Refining a nanobody against a Spo0E family phosphatase

The surface this nanobody covers is largely helical, with a short loop at one edge, and mixes aliphatic and aromatic side chains with charged ones. It belongs to the Spo0E family sporulation regulatory protein-aspartic acid phosphatase of Senegalia massiliensis. All structures and binding effects described here are computed predictions rather than measurements.

The target sequence, possibly one domain of the protein, is: MFLNYKMKSLLIVEGVKMKINEKINIFRDELNYLISINANYYEIYKLSIYIDSLILEYYREIKKNKSS

The starting nanobody (VHH) is: QVQLVESGGGPVEAGGSLRLSCAASGRTSDIALFAWFRQAPGKEREFLSVLMWQSGSPSIADSVKGRFTMSRDPAKITVYLQMNGLKPEDTAVYYCAALRWDNIGDLDWRNAKYDWGQGTQVTVSS

In silico complex, binder last:
């Protein structure tokens, strides 16, 4: 088993330690800003998908906490 | 590829101030955000702040809110971390990071792919 790819993934994850709800708020505010200035569709699309993934993760964390 | 160069670290007395700089070069047109992190010996890397590049809007971690601020110079493609009221517990290597648009959207939040600087040492003496 190679530790190299696990260590790389671990460093990326450990380098970004914010509460999920804080991330959602920050990126939603930026999305609203980009929409307000008619920004590049690619950027709006990428933020929308990322925010959706954060929202799904938030609900998974809530479900996990209720189960435990 | 994006190259990030941090500067402005060094020794400082407790209660003092420092301003760290992070200049970006290379393929900078695709940067979505910049972030500051720090890592003290034997500790996990700690998130400090993020700045959304298009809006210039910063967000600061609760642990350093009121003492640290983040800003930018868009003409120089440079972000700053202003650190005031420094304490010995702030001693760490400070890292600048950038996240490109291509790395948003398909990311597991646990596996965000930042481009990292080499880091700059901040040492706060009592």
């Amino acid at each position: 088993m190679f530790l190299n790819y696990k260590m790389k993934s671990l460093l990326i994850v450990e380098g970004v330690k914010m509460k999920i709800n804080e991330k959602i708020n920050i990126f939603r505010d930026e999305l609203n800003y980009l929409i307000s200035i008619n920004a590049n569709y690619y950027e709006i699309y990428k933020l929308s998908i990322y925010i959706d993934s954060l929202i799904l993760e938030y609900y998974r964390e809530i479900k996990k906490n209720k189960s435990s | 590829q994006v190259q990030l160069v941090e500067s402005g670290g060094g020794p400082v007395e407790a209660g003092g101030s420092l301003r760290l700089s992070c200049a970006a070069s290379g393929r900078t047109s695709d940067i979505a955000l910049f972030a500051w992190f720090r890592q003290a010996p034997g500790k996990e890397r700690e998130f400090l702040s993020v700045l959304m590049w298009q809006s210039g809007s910063p967000s600061i971690a609760d642990s350093v809110k009121g003492r640290f601020t983040m800003s930018r110079d868009p003409a120089k493609i440079t972000v700053y971390l202003q650190m005031n009221g420094l304490k010995p517990e702030d001693t760490a290597v400070y890292y600048c990071a950038a996240l490109r648009w291509d790395n948003i959207g398909d990311l597991d939040w646990r596996n965000a792919k930042y481009d990292w600087g080499q880091g700059t040492q901040v040492t706060v003496s009592s």

Residues are numbered sequentially along each chain, not by an antibody scheme, and belong to the binder unless assigned to the target. At the start, CDR2 lies against target Ile26, Phe27, Glu30, Tyr33 and Leu34, CDR3 covers the target stretch from Tyr42 to Tyr50, and the framework meets target residues Gly15 to Met18.

In the first step, predicted engagement of the target by the Leu33→Arg/Leu107→Phe variant wanes sharply. Leu33 in CDR1 rests on target Phe27, whereas Leu107 in CDR3 only grazes target Ser53. The variant cannot be placed reliably, perhaps because a charged group replaces a hydrophobic contact, though the two changes are not separated. The starting design remains the running best.

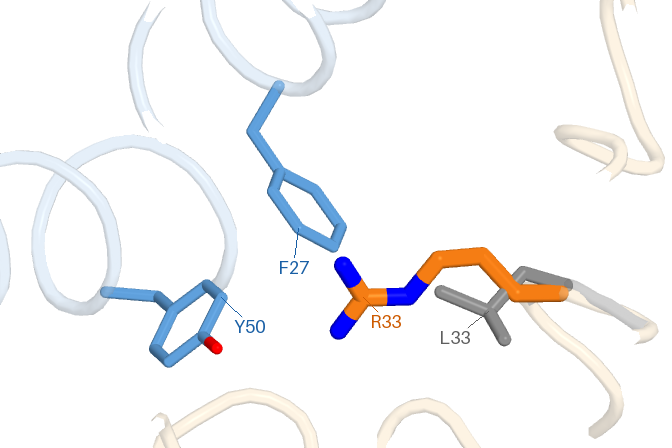
Leu33→Arg is laid onto the earlier pose near target Phe27 and Tyr50, with the old side chain gray, the new one orange and target residues blue. The close-ups each come from a single predicted structure, whose polar contacts are dashed; the discussion ignores those that don't recur across predictions.

All told, the Gln54→Lys/Trp101→Phe variant is predicted to bind more strongly, and it becomes the running best. In CDR2, Lys54 turns a hydrogen bond with target Glu43 into a salt bridge while still touching target Leu34. In CDR3, the smaller Phe101 ring keeps target Glu43 and Leu47 but leaves Leu34, and Ile104 loses target Leu47. The charge pair may outweigh the lost packing, although either change could be responsible.

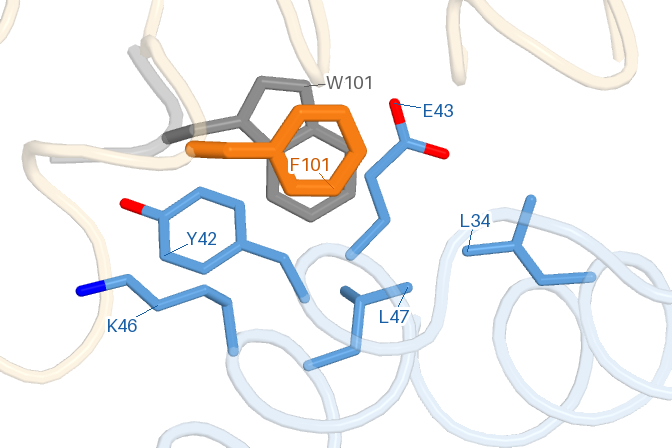
Trp101→Phe is shown among target Leu34, Tyr42, Glu43, Lys46 and Leu47.

Set against the running best, Met52→Asn/Phe101→Arg is computed to be far worse and is dropped. Met52 in CDR2 lies across target Ile26, Phe27 and Glu30, and Phe101 covers target Glu43 and Leu47. No dependable binding mode emerges, plausibly because polar replacements suit these partly hydrophobic patches poorly.

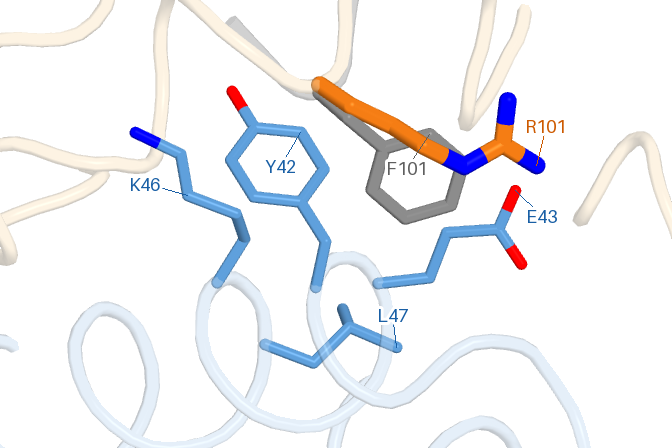
Phe101→Arg is laid onto the earlier pose beside target Tyr42, Glu43, Lys46 and Leu47.

Asp30→Asn/Ser55→Asn/Phe101→His likely makes the nanobody a much looser binder, as modelled, and is set aside. Asp30 in CDR1 merely brushes target Tyr42, but Ser55 in CDR2 hydrogen-bonds to target Glu30 and sits against target Tyr33. A larger residue there, or a more polar ring at 101, could disturb the fit; the variant's placement is too uncertain to tell.

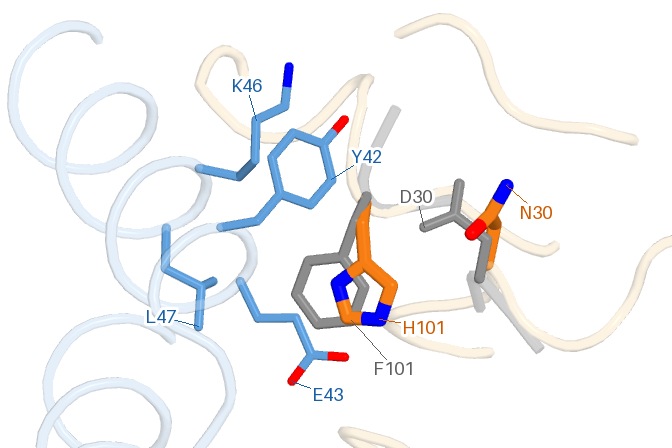
Phe101→His and Asp30→Asn are laid onto the earlier pose near target Tyr42, Glu43, Lys46 and Leu47.

Modelled engagement by the Met52→Leu/Ser55→Thr/Phe101→Val variant falls steeply, and the running best stands. These changes broadly preserve polarity, yet no credible complex forms. All introduce branched side chains, and valine removes a ring, suggesting that shape matters around target Phe27, Glu30 and Leu47.

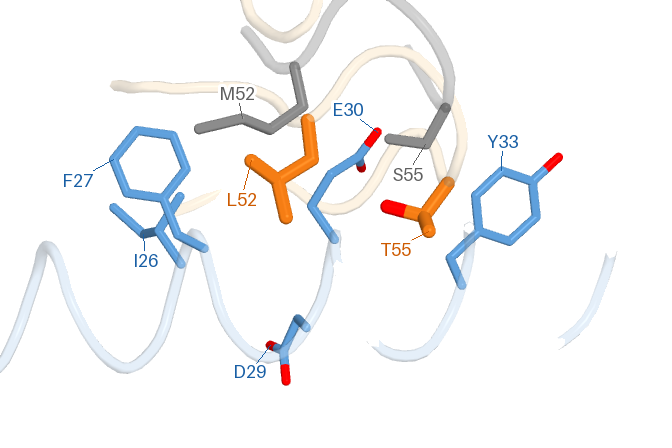
Met52→Leu and Ser55→Thr appear with target Ile26, Phe27, Asp29, Glu30 and Tyr33.

On balance, the Gly105→Leu/Tyr114→Lys variant is expected to bind about as well and is not retained. Leu105 in CDR3 settles against target Ile49 and Tyr50, which glycine hardly reaches, while position 114 has no stable contact before or after. The binder shifts, however, losing Phe101's contact with target Leu47 and the backbone hydrogen bonds from Asp102 and Ile104 to target Lys46. Gains and losses appear to cancel.

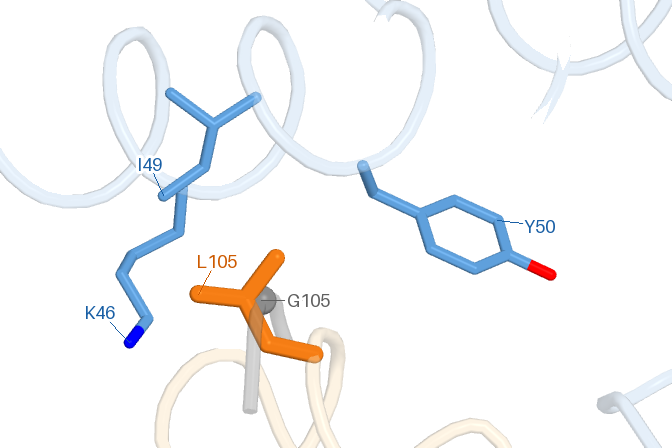
Gly105→Leu is shown beside target Lys46, Ile49 and Tyr50.

Compared with the running best, Ser59→Thr/Phe101→Leu/Asp102→Gly is predicted to be worse and is discarded. Thr59 in CDR2 touches target Ile26 as serine does. As the binder moves, Leu101 trades target Leu47 for Tyr42 and Lys46, and Gly102 gives up the hydrogen bonds to those last two residues. These losses may outweigh a new contact between Lys54 and target Ile37.

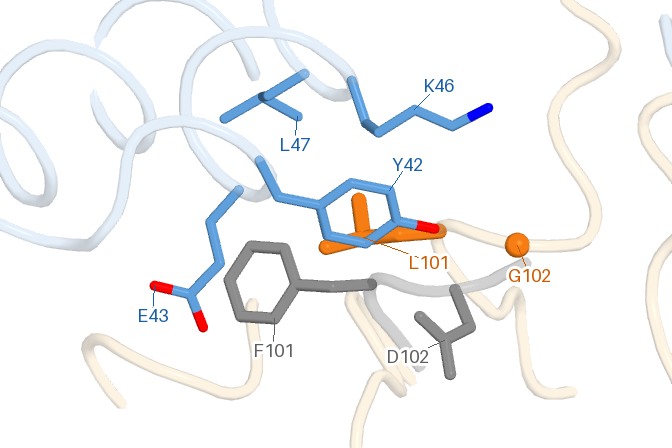
Phe101→Leu and Asp102→Gly appear with target Tyr42, Glu43, Lys46 and Leu47.

Leu107→Ile/Trp109→Asp is expected to make the nanobody a tighter binder, and both CDR3 changes are carried forward. Position 107 has no persistent contact in either model, and Asp109 abandons tryptophan's packing against target Glu57. The pose shifts, and Ile104 stops packing against target Lys46. These contacts do not explain the gain.

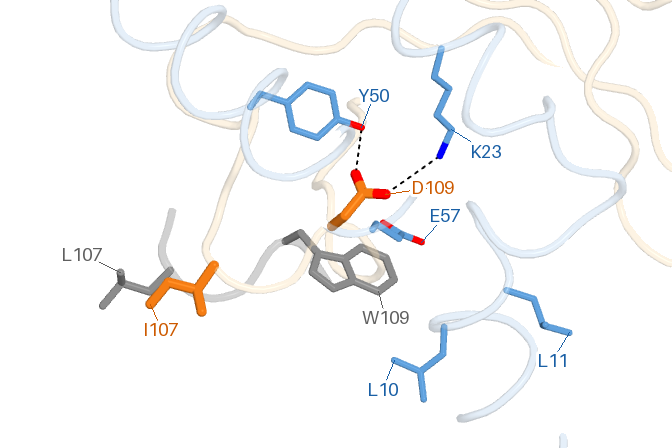
Trp109→Asp and Leu107→Ile are shown with target Leu10, Leu11, Lys23, Tyr50 and Glu57.

Predicted engagement by the Ala32→Leu/Met52→Phe variant persists essentially unchanged, so the running best stays. Leu32 in CDR1 newly reaches target Leu47, and Phe52 covers the same residues as methionine. Packing gained by Phe37 and Ile104 may be offset as Phe101 loses target Leu47 and Lys54 and Ser55 lose backbone hydrogen bonds to target Glu30.

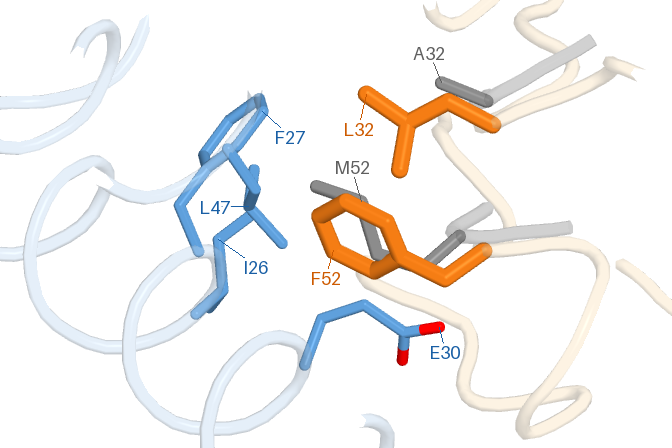
Met52→Phe and Ala32→Leu appear with target Ile26, Phe27, Glu30 and Leu47.

Overall, the Lys54→Arg/Arg110→Ala variant is modelled to bind much as before and is not adopted. Despite a shift in pose, arginine reproduces lysine's contacts, including the salt bridge to target Glu43, which suggests that either cation serves. Ala110 in CDR3 only skims target Val13.

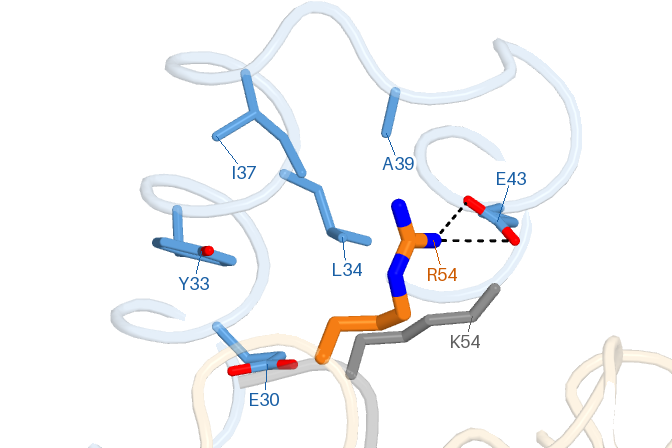
Lys54→Arg is shown among target Glu30, Tyr33, Leu34 and Glu43.

Relative to the running best, Met52→Gly/Phe101→Trp/Asp109→Trp is computed to be far worse and is dropped. The variant has no trustworthy placement. Since the starting design accommodates both tryptophans, suspicion falls on Gly52, which leaves no side chain to cover target Ile26 and Phe27, although that change is not isolated.

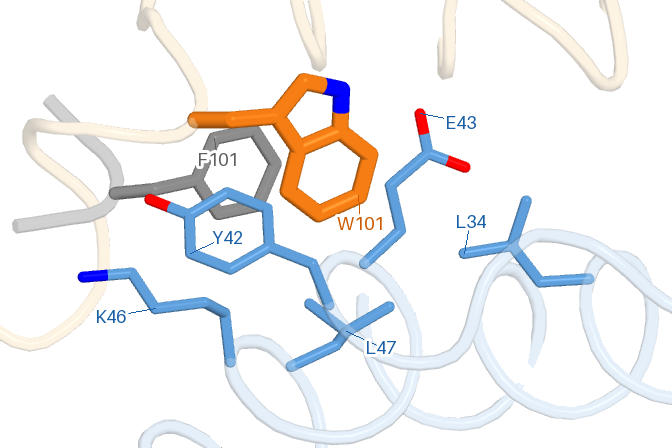
Phe101→Trp appears among target Leu34, Tyr42, Glu43, Lys46 and Leu47.

Met52→Phe/Arg100→Asp/Lys113→Tyr likely yields a tighter binder, by prediction, and becomes the running best. Phe52 keeps methionine's partners, and CDR3 positions 100 and 113 make no lasting target contact before or after. The binder repositions, so that Ile104 regains target Lys46 and Asp106 forms a backbone hydrogen bond to target Tyr50, while Leu33 leaves target Phe27 and Lys54 loses its bond to target Glu30 and its packing against target Tyr33. An indirect effect on CDR3 is possible, but no single change can be credited.

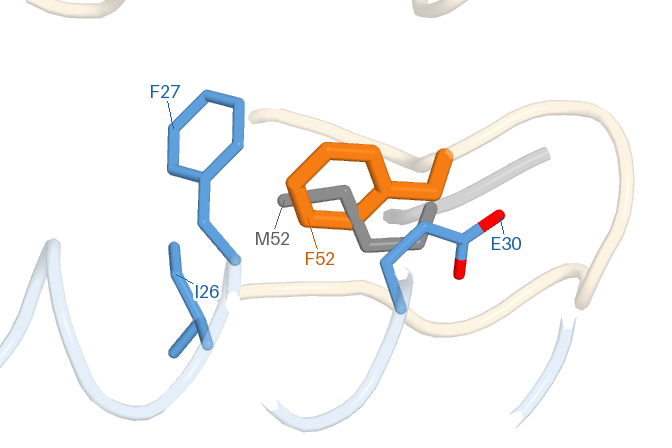
Met52→Phe is shown against target Ile26, Phe27 and Glu30.

Computed engagement by the Phe52→Tyr/Ser55→Leu/Asp108→Leu variant weakens greatly, and the changes are rejected. Asp108 in CDR3 touches target Lys17, hydrogen-bonds to the backbone of target Met18 and pairs with target Lys23. Leucine can replace neither these polar bonds nor that of Ser55 to target Glu30, and Tyr52 brings a hydroxyl to a largely hydrophobic patch. Any of these could explain why no convincing complex results.

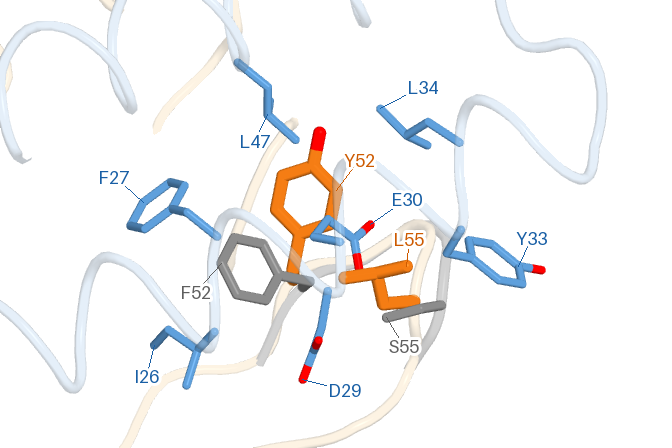
Phe52→Tyr and Ser55→Leu are laid onto the earlier pose near target Ile26, Phe27, Glu30 and Tyr33.

All told, the Phe52→Met/Ile107→Val variant is predicted to bind about equally, leaving the running best in place. Met52 covers the same patch, and the earlier contacts of Leu33 and Lys54 return. Ile107 by now touches target Met18 and Phe27, of which the shorter valine keeps only Phe27. The exchange appears even.

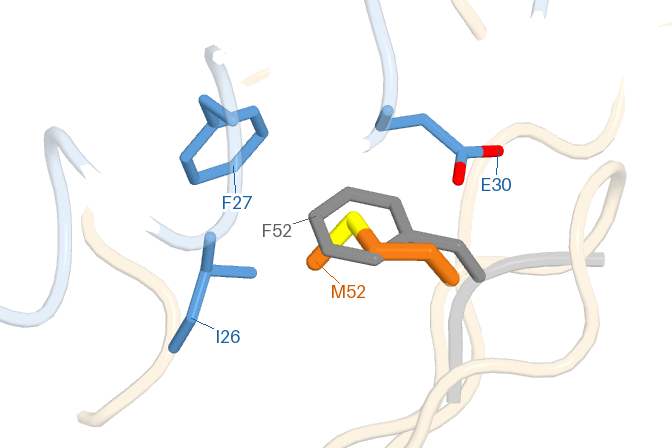
Phe52→Met is shown against target Ile26, Phe27 and Glu30.

Against the running best, Ser59→Val/Gly105→Trp/Asp109→Glu is predicted to be far worse and is not kept. Val59 gains packing against target Ile26, Glu109 forms a salt bridge with target Lys17, and Trp105 retains the backbone hydrogen bond to target Tyr50. Yet Ile104 loses target Lys46, and Asp106 its bond to target Tyr50. Bulky tryptophan may distort the loop, though the contacts hardly account for so large a decline.

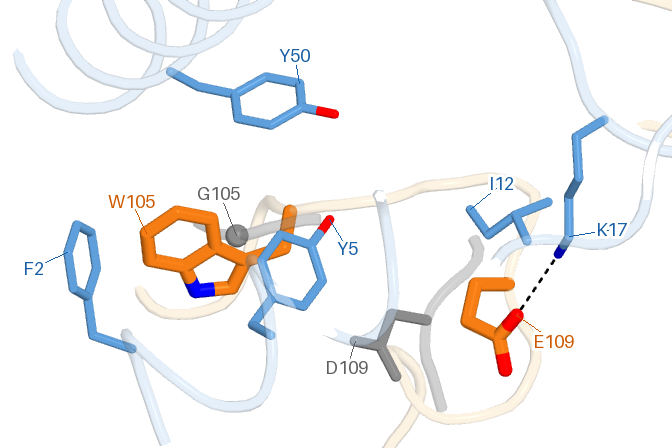
Gly105→Trp and Asp109→Glu appear with target Phe2, Tyr5, Ile12, Lys17 and Tyr50.

Lys54→Asn/Phe101→Asn/Gly105→Val is expected to make a much looser binder and is discarded. Asn54 forfeits the salt bridge to target Glu43, and Asn101 scarcely reaches that residue, whereas phenylalanine covers it along with target Leu34, Lys46 and Leu47. Val105 keeps its backbone bond to target Tyr50, but Ile104 and Ile107 lose some packing. Removing both the charge pair and the ring is the probable cause.

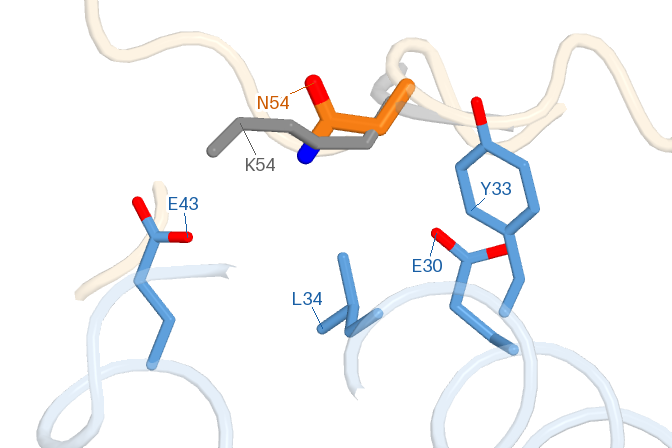
Lys54→Asn is shown with target Glu30, Tyr33, Leu34 and Glu43.

The best design overall combines Gln54→Lys/Trp101→Phe, Leu107→Ile/Trp109→Asp and Met52→Phe/Arg100→Asp/Lys113→Tyr. It is predicted to bind far better than the start, with a confidently modelled interface.

Its sequence is: QVQLVESGGGPVEAGGSLRLSCAASGRTSDIALFAWFRQAPGKEREFLSVLFWKSGSPSIADSVKGRFTMSRDPAKITVYLQMNGLKPEDTAVYYCAALDFDNIGDIDDRNAYYDWGQGTQVTVSS

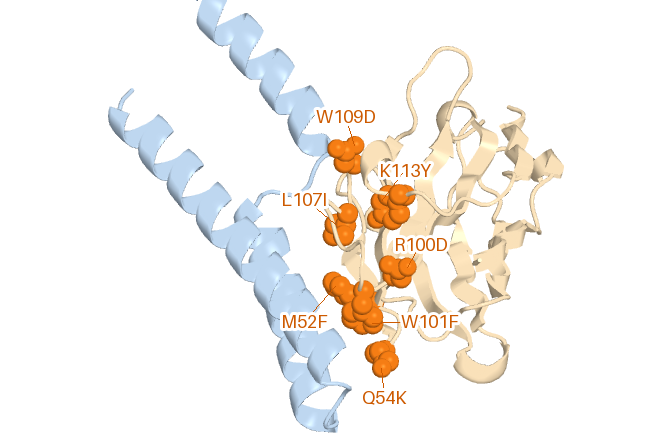
The final complex is shown with the target pale blue, the binder pale orange and side chains that differ from the start as orange spheres.

For this target, the predictions favor hydrophobic cover of two helical patches. Position 52 suits phenylalanine or methionine over target Ile26 and Phe27, and position 101 suits phenylalanine against target Leu34 and Leu47. Aliphatic residues at 104 and 107 extend the cover to target Tyr50 and Met18. Around this core, the favored design has a cation at 54 for target Glu43, a small serine at 55 for target Glu30, Asp102 for target Tyr42, and aspartates at 106 and 108 for target Lys23.

The predictions disfavor variants with polar residues at 52 or 101, glycine at 52, aliphatic residues at 101, larger residues at 55, arginine at 33 or tryptophan at 105, although each was tried only alongside other changes. They also suggest that added contacts help little when they cost the backbone hydrogen bonds holding CDR2 and CDR3 to the target.